Scientist: The target is a glutaredoxin domain-containing protein from Sporosarcina globispora, from a family of small redox proteins. Its sequence: MKMYTKTVCPKCMVAKSFFDNNDILYEAINLDQNESARDELVSKGFMAAPIVEFEGKYYTNMNEFQELVDQLS
The starting binder is a nanobody, numbered straight along the chain shown: QVQLQESGGGLVQAGGSLRLSCAASGQTSSLYDMGWFRQAPGKEREFVALIKLSDGKTYYADSVQGRFTISRDNAETTVYLQMNSLKPEDTAVYYCAATLNPLPFSEDDFDYWGQGTQVTVSS

A model of the two together, with the target as the first chain:
């Protein structure tokens, strides 16, 4: 599971806390430091962080993050 | 300093078309990208389209892909949003935005904003 973040991102901090509290491991990728990942996500129509990628699917809000945690539990 | 002025908003029936314009003035040579965001009542502002000023490459939100086209005037720093096959869910205030950041990925990366122009799509 990957989480795409930015350096200054309050919503990213909330999402990290949410997955940490549910004991879910993820790789955090900072888009300010990864131009190729950023370009790929923008080319898919994304222009907001955080984004969670799991098994080729993208999750972009807290309701979707909860659904993903429920699936993994 | 950069100033952005949107125009072209209005009321249109579903299935119709509108063309928005955004004229940039001031120190426009420092801009990397220009784009459009929109905000419907009670919702967060969301990305619509982006154009890179260096090479003209364009990007679109999934919800507008194939229906909206962002373009620019070669002679002036003016961008356009051609909106076709409009739906009631496209109803929003549309904002032009411009950035000094070479790698924008959120609305917070955009430094200059227009006042917004209302687009209303009736069923």
């Amino acid at each position: 599971m990957k989480m795409y973040t930015k350096t200054v991102c309050p919503k990213c901090m909330v999402a990290k806390s949410f997955f940490d509290n549910n004991d879910i491991l993820y790789e955090a990728i900072n888009l300010d430091q990864n131009e190729s990942a950023r370009d790929e996500l923008v080319s898919k129509g994304f222009m907001a962080a955080p984004i969670v990628e799991f098994e080729g699917k993208y999750y972009t809000n807290m309701n979707e993050f909860q659904e993903l945690v429920d699936q993994l539990s | 300093q950069v100033q952005l002025q949107e125009s072209g908003g209005g009321l249109v029936q579903a299935g119709g078309s509108l063309r928005l314009s955004c004229a940039a003035s001031g120190q426009t040579s420092s801009l990397y990208d220009m784009g459009w965001f929109r905000q419907a009542p009670g919702k967060e502002r969301e990305f619509v389209a982006l154009i890179k000023l260096s090479d003209g490459k364009t990007y679109y939100a999934d919800s507008v892909q194939g229906r909206f086209t962002i373009s620019r005037d070669n002679a002036e720093t003016t961008v356009y949003l051609q909106m076709n096959s409009l739906k009631p869910e496209d109803t929003a205030v549309y904002y032009c935005a411009a950035t000094l950041n070479p790698l924008p990925f959120s609305e917070d990366d955009f430094d200059y904003w227009g006042q917004g122009t209302q687009v209303t799509v009736s069923s």
Which part of the target does it cover?

Colleague: A helix carrying E35, R38, D39, L41 and V42, plus nearby loops with K6, L31, D32 and the stretch from G45 to A49. So there is a charged face beside a greasy patch. The binder's CDR3 does most of the work: F105 lies in the greasy patch, L103 sits by E35 and R38, and D109 forms a salt bridge with K6. From the framework, F37 and F47 reach M47. Every structure and outcome here is a model's prediction, so experiments could tell a different story.

Scientist: The first step makes three CDR3 swaps: L103Y, F105I and F110Y. What do the old residues do?

Colleague: L103 packs against E35 and R38. F105 covers a broad patch including L41, V42, F46 and I51, and its backbone hydrogen-bonds with that of A48. F110 only grazes M47. Together, the swaps are predicted to destabilize the complex, so the start remains the incumbent. Y103 keeps R38 but loses E35, and Y110 gains M47. I105 keeps the A48 backbone bond but loses much of the greasy patch, a plausible cause, though three swaps at once can't be separated.

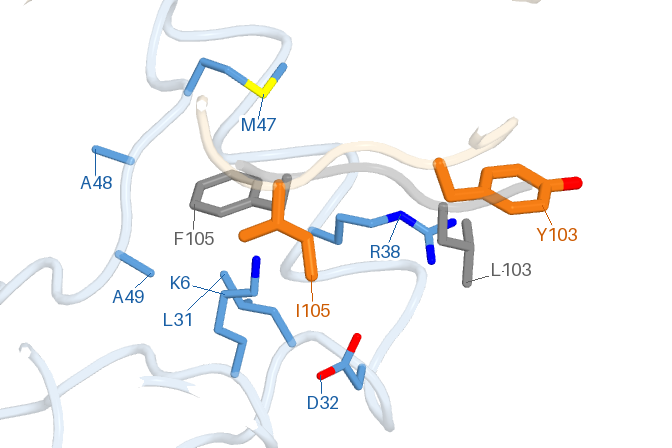
L103Y and F105I in close-up, old side chains gray, new ones orange, and target residues, including K6, R38, M47 and A48, blue. Each close-up shows one of several predicted models, with close polar atoms joined by dashes; the discussion ignores those that don't recur across predictions.

Scientist: Next, Y59W in CDR2 comes with P104Q and F110V in CDR3. What is at stake?

Colleague: Y59 packs on V42 and S43, P104 makes a backbone hydrogen bond to R38, and F110 has its slight touch on M47. The modelled interface deteriorates severely, and the incumbent stays. The model no longer settles on a reliable placement, so there are no new contacts to read, and no single swap can be blamed.

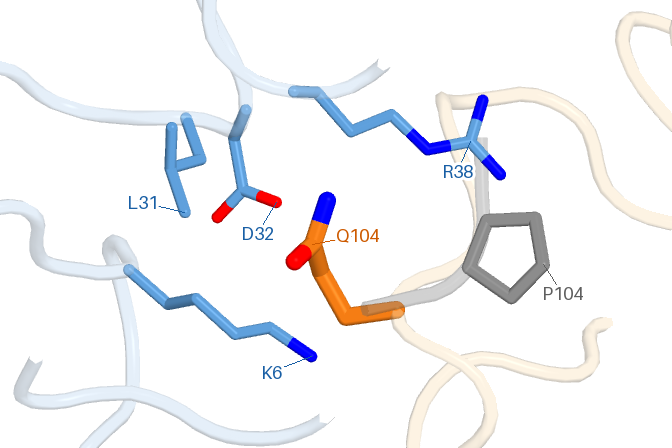
P104Q in close-up, with target residues K6, L31, D32 and R38.

Scientist: Then Y59F, F105E and D109G together?

Colleague: These touch the V42 and S43 contact, the greasy patch under F105, and the salt bridge from D109 to K6. The trio is predicted to destabilize the complex strongly, and the incumbent holds. Again no trustworthy pose emerges. Two swaps look costly on chemistry alone: E105 would bring a charge to a hydrophobic patch, and G109 has no charge to offer K6. Their shares remain unknown.

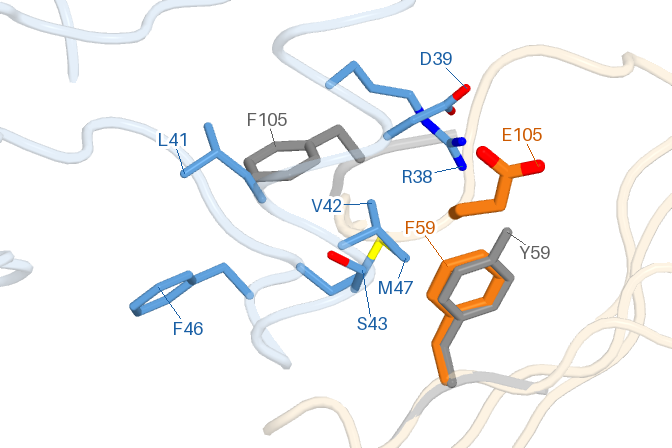
Y59F and F105E laid onto the earlier design's pose, with target residues including R38, V42, F46 and M47.

Scientist: What if F105I is made alone?

Colleague: That isolates the residue on the greasy patch. By itself, the swap is predicted to destabilize the complex, and the incumbent stays. I105 still pairs with A48 through the backbone and packs on K6, L31, D32 and R38, but it loses L41, V42, F46 and I51. Isoleucine is smaller than phenylalanine and lacks its aromatic ring, so it probably covers the patch less well.

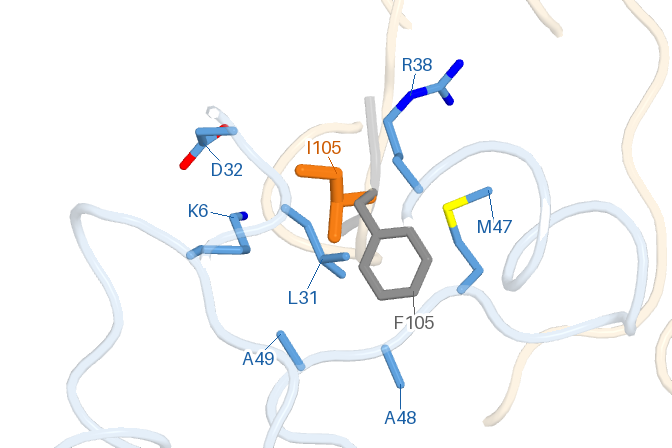
F105I in close-up, with target residues including K6, R38, M47 and A48.

Scientist: Now L103F, still in CDR3. Does a larger hydrophobic residue suit that spot?

Colleague: L103 touches E35 and R38 in the incumbent. With phenylalanine there, the modelled interface deteriorates, so nothing is carried forward. F103 keeps R38 but loses E35, and the neighbouring P104 loses its backbone hydrogen bond to R38. The added bulk probably doesn't repay those losses, as it brings no charge for E35.

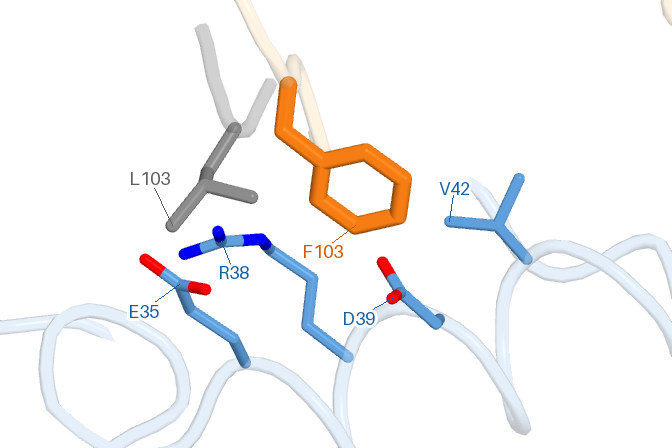
L103F in close-up, with target residues E35, R38, D39 and V42.

Scientist: And L103R, which puts a positive charge at the same place?

Colleague: The same leucine contacts, E35 and R38, are at stake. This swap is predicted to stabilize the complex, and the design with R103 becomes the incumbent. R103 forms salt bridges with E35 and D39, though it also sits near the like-charged R38. Pairing with two acids likely outweighs that repulsion, and even the loss of P104's bond to R38 and of F105's packing on L41 and V42.

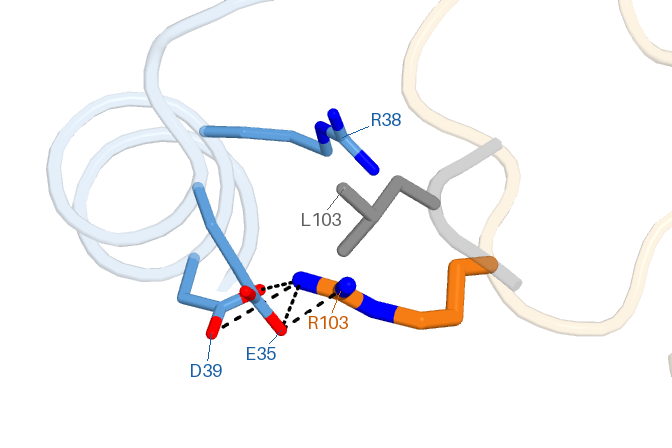
L103R in close-up, with target residues E35, R38 and D39.

Scientist: From that incumbent, S106Y?

Colleague: S106, also in CDR3, now hydrogen-bonds to K6 and packs on A48. Tyrosine makes the modelled interface deteriorate drastically, so R103 goes forward without it. Y106 does find partners, packing on K6 and A49 and hydrogen-bonding to D32. But F105 loses its backbone pairing with A48, and F37 loses M47. The bulk of tyrosine probably disturbs its surroundings more than its own contacts repay.

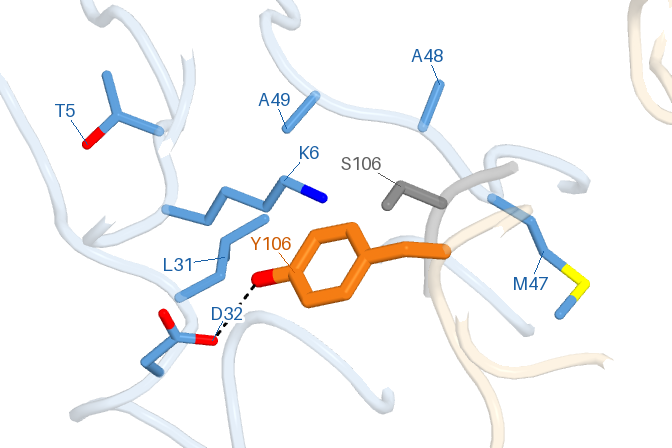
S106Y in close-up, with target residues including K6, D32, A48 and A49.

Scientist: The following step combines D33E in CDR1, K57R in CDR2 and R103L, which returns 103 to leucine. What does that put at risk?

Colleague: R103's salt bridges with E35 and D39. D33 and K57 have no steady contact with the target. Even so, the modelled interface improves, and this triple change becomes the incumbent. The binder shifts on the target: E33 pairs with R38, R57 with D39, and the unchanged K52 in CDR2 now bridges E35 and D39. L103 packs on D32, E35 and R38. The likely gain is a better match of opposite charges, but the swaps came together, so none can claim it alone.

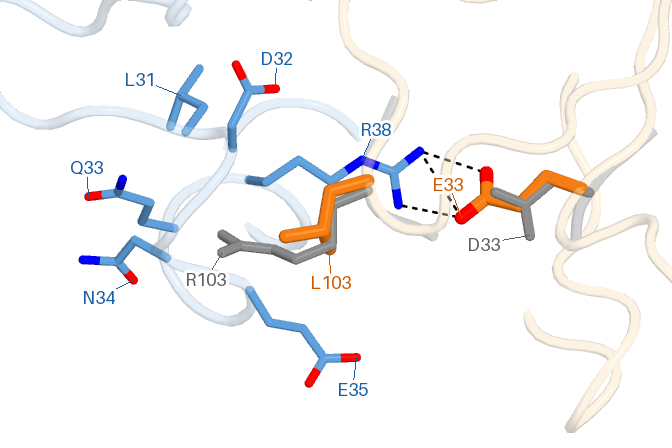
D33E and R103L, the old binder laid onto the new pose, with target residues including D32, E35 and R38.

Scientist: On this new incumbent, L50Y, L103D and P104V?

Colleague: L50, in CDR2, only skims R38, V42 and M47. L103 has the packing just described, and P104 packs on R38 as well as bonding to it through its backbone. The set is predicted to destabilize the complex by a wide margin, and the incumbent stands. No dependable pose is left to examine. D103 would put a negative charge near D32 and E35, a probable problem, but the other two swaps may matter too.

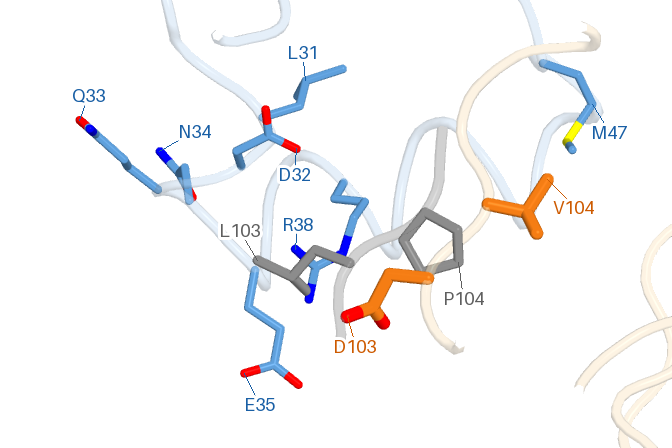
L103D and P104V in close-up, with target residues including D32, E35, R38 and M47.

Scientist: F110L alone looks mild. Is it?

Colleague: F110 makes only a faint contact with M47. Yet the swap is predicted to destabilize the complex heavily, and the incumbent is kept. The model gives no reliable pose for L110. Leucine lacks the aromatic ring, but so slight a contact doesn't explain so large an effect.

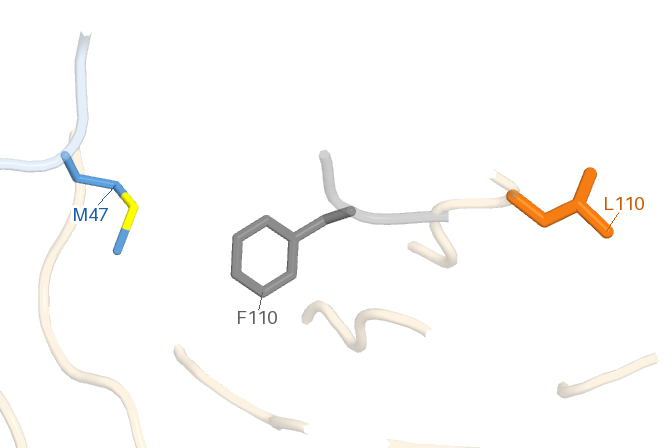
F110L laid onto the earlier design's pose, with target residue M47.

Scientist: K52A, then, in CDR2?

Colleague: K52 bridges E35 and D39, while sitting close to the like-charged R38. Once it becomes alanine, the modelled interface deteriorates greatly, and K52 stays in the incumbent. The pose is no longer dependable. Alanine has no charge to offer the two acids, which is the likely reason.

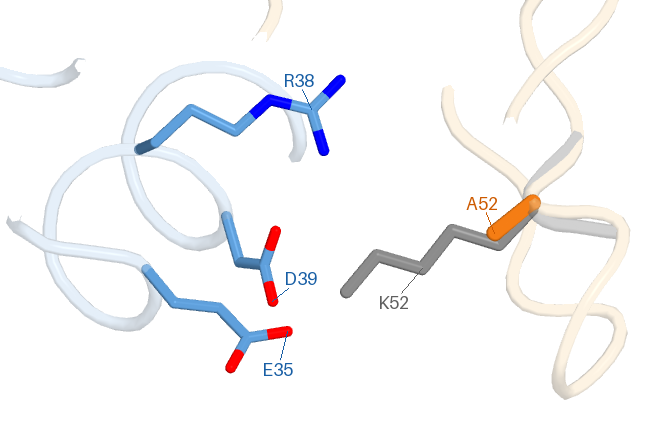
K52A laid onto the earlier design's pose, with target residues E35, R38 and D39.

Scientist: What about E33Y in CDR1?

Colleague: E33 holds R38 by a salt bridge. Replacing it is predicted to destabilize the complex severely, so E33 remains. Y33 still hydrogen-bonds to R38, but K52 loses its bridges to E35 and D39. E44 in the framework regains a salt bridge with K11, which evidently doesn't compensate. Tyrosine can't supply the negative charge that R38 probably favors.

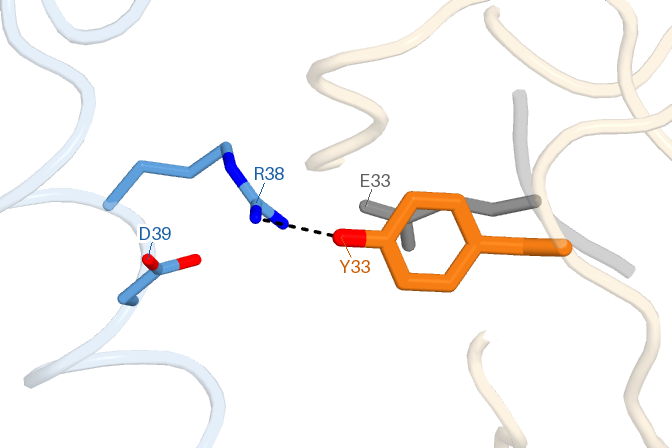
E33Y in close-up, with target residues R38 and D39.

Scientist: And L103S?

Colleague: That tests the leucine packed on D32, E35 and R38. The modelled interface deteriorates badly, leaving the incumbent unchanged. S103 makes only fleeting contact with K6, L31, E35 and R38. Serine is probably too small to replace leucine's packing.

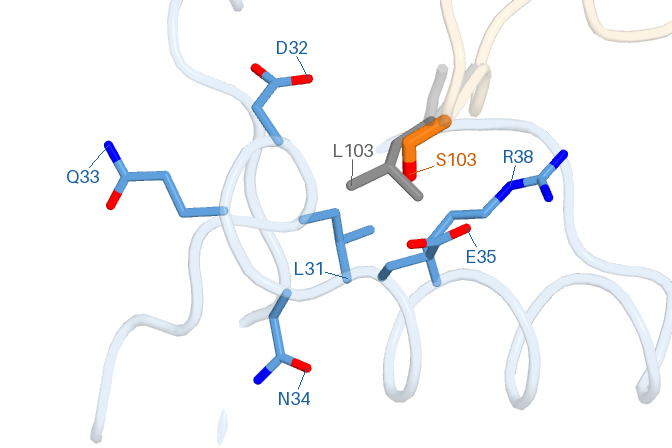
L103S in close-up, with target residues including D32, E35 and R38.

Scientist: Y59H in CDR2?

Colleague: Y59 packs on V42 and S43. Histidine is predicted to destabilize the complex, though less drastically than the serine did, and Y59 is retained. H59 keeps both contacts and adds a side-chain hydrogen bond to the backbone of S43, so the contacts don't explain the loss.

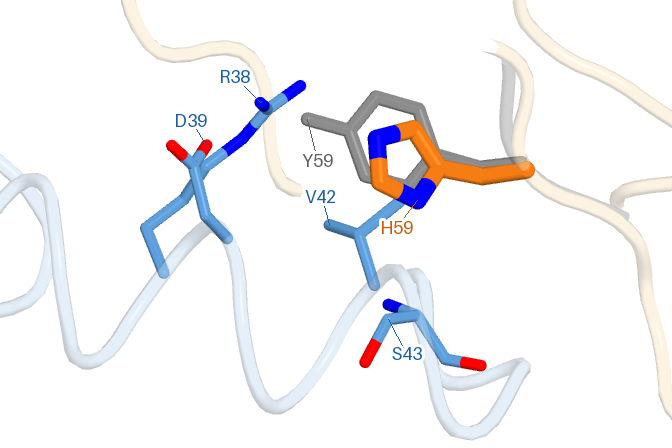
Y59H in close-up, with target residues R38, D39, V42 and S43.

Scientist: S106I, on the same CDR3 loop?

Colleague: In this pose S106 has little more than a glancing touch on M47. The swap leaves the predicted stability of the complex essentially unchanged, and the incumbent keeps its serine. I106 packs on K6, A48 and A49, but the added contact seems to bring no net benefit.

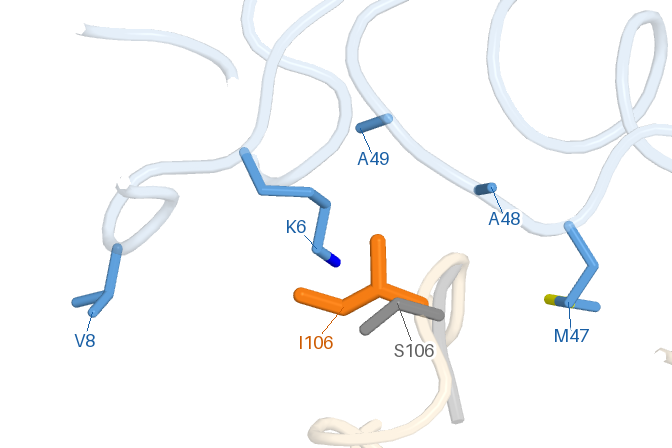
S106I in close-up, with target residues including K6, M47, A48 and A49.

Scientist: Now L50I, F105Y and D109Q together?

Colleague: L50 has light contacts, F105 covers the greasy patch and pairs with the backbone of A48, and D109 bridges K6. The combination is predicted to destabilize the complex strongly, and the incumbent stands. No reliable pose remains. Y105 would bring a polar hydroxyl to a greasy patch, and Q109 lacks the charge for K6. Either could contribute, but the step can't say which.

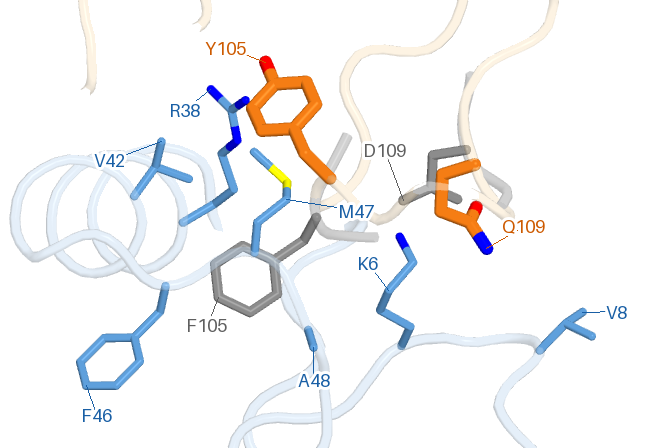
F105Y and D109Q laid onto the earlier design's pose, with target residues including K6, R38, F46 and M47.

Scientist: So which design comes out on top?

Colleague: The one carrying D33E and K57R, with leucine back at 103. Against the start, its modelled interface improves greatly. Its sequence: QVQLQESGGGLVQAGGSLRLSCAASGQTSSLYEMGWFRQAPGKEREFVALIKLSDGRTYYADSVQGRFTISRDNAETTVYLQMNSLKPEDTAVYYCAATLNPLPFSEDDFDYWGQGTQVTVSS

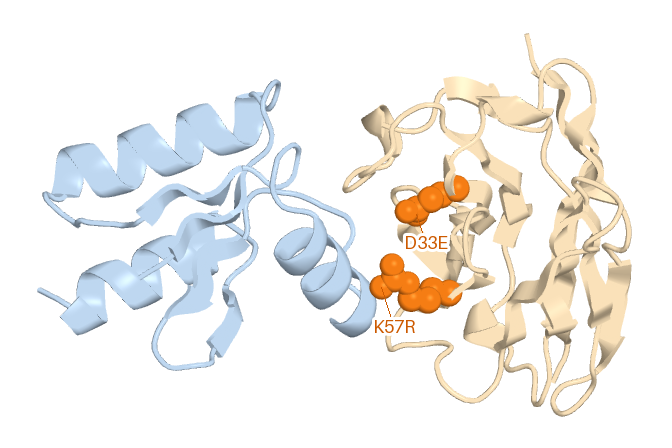
The whole final complex, target pale blue and binder pale orange, with side chains that differ from the start as orange spheres.

Scientist: What does this target want from a binder?

Colleague: The predictions favor a large aromatic at 105 for the greasy patch of L41, V42, F46 and I51. Phenylalanine beats isoleucine there on its own; glutamate and tyrosine failed only in company.

Around the helix, they favor matched charges: a negative residue at 33 for R38, and a positive one at 52 for E35 and D39. R57 also pairs with D39, but its own contribution was never isolated.

Position 103 depends on its surroundings. Arginine beat leucine in the earlier pose, while leucine packs well in the final one, where serine is much too little. An acid there looks risky beside D32 and E35, though it was tried only alongside other swaps.

Keep Y59 over histidine and F110 over leucine, even though the contacts don't show why. Retaining D109 for K6 seems prudent, but both of its replacements came with other changes. At 106, avoid tyrosine, at least in the earlier pose; serine and isoleucine look equivalent in the later one. More contact alone is no guarantee of a better predicted complex.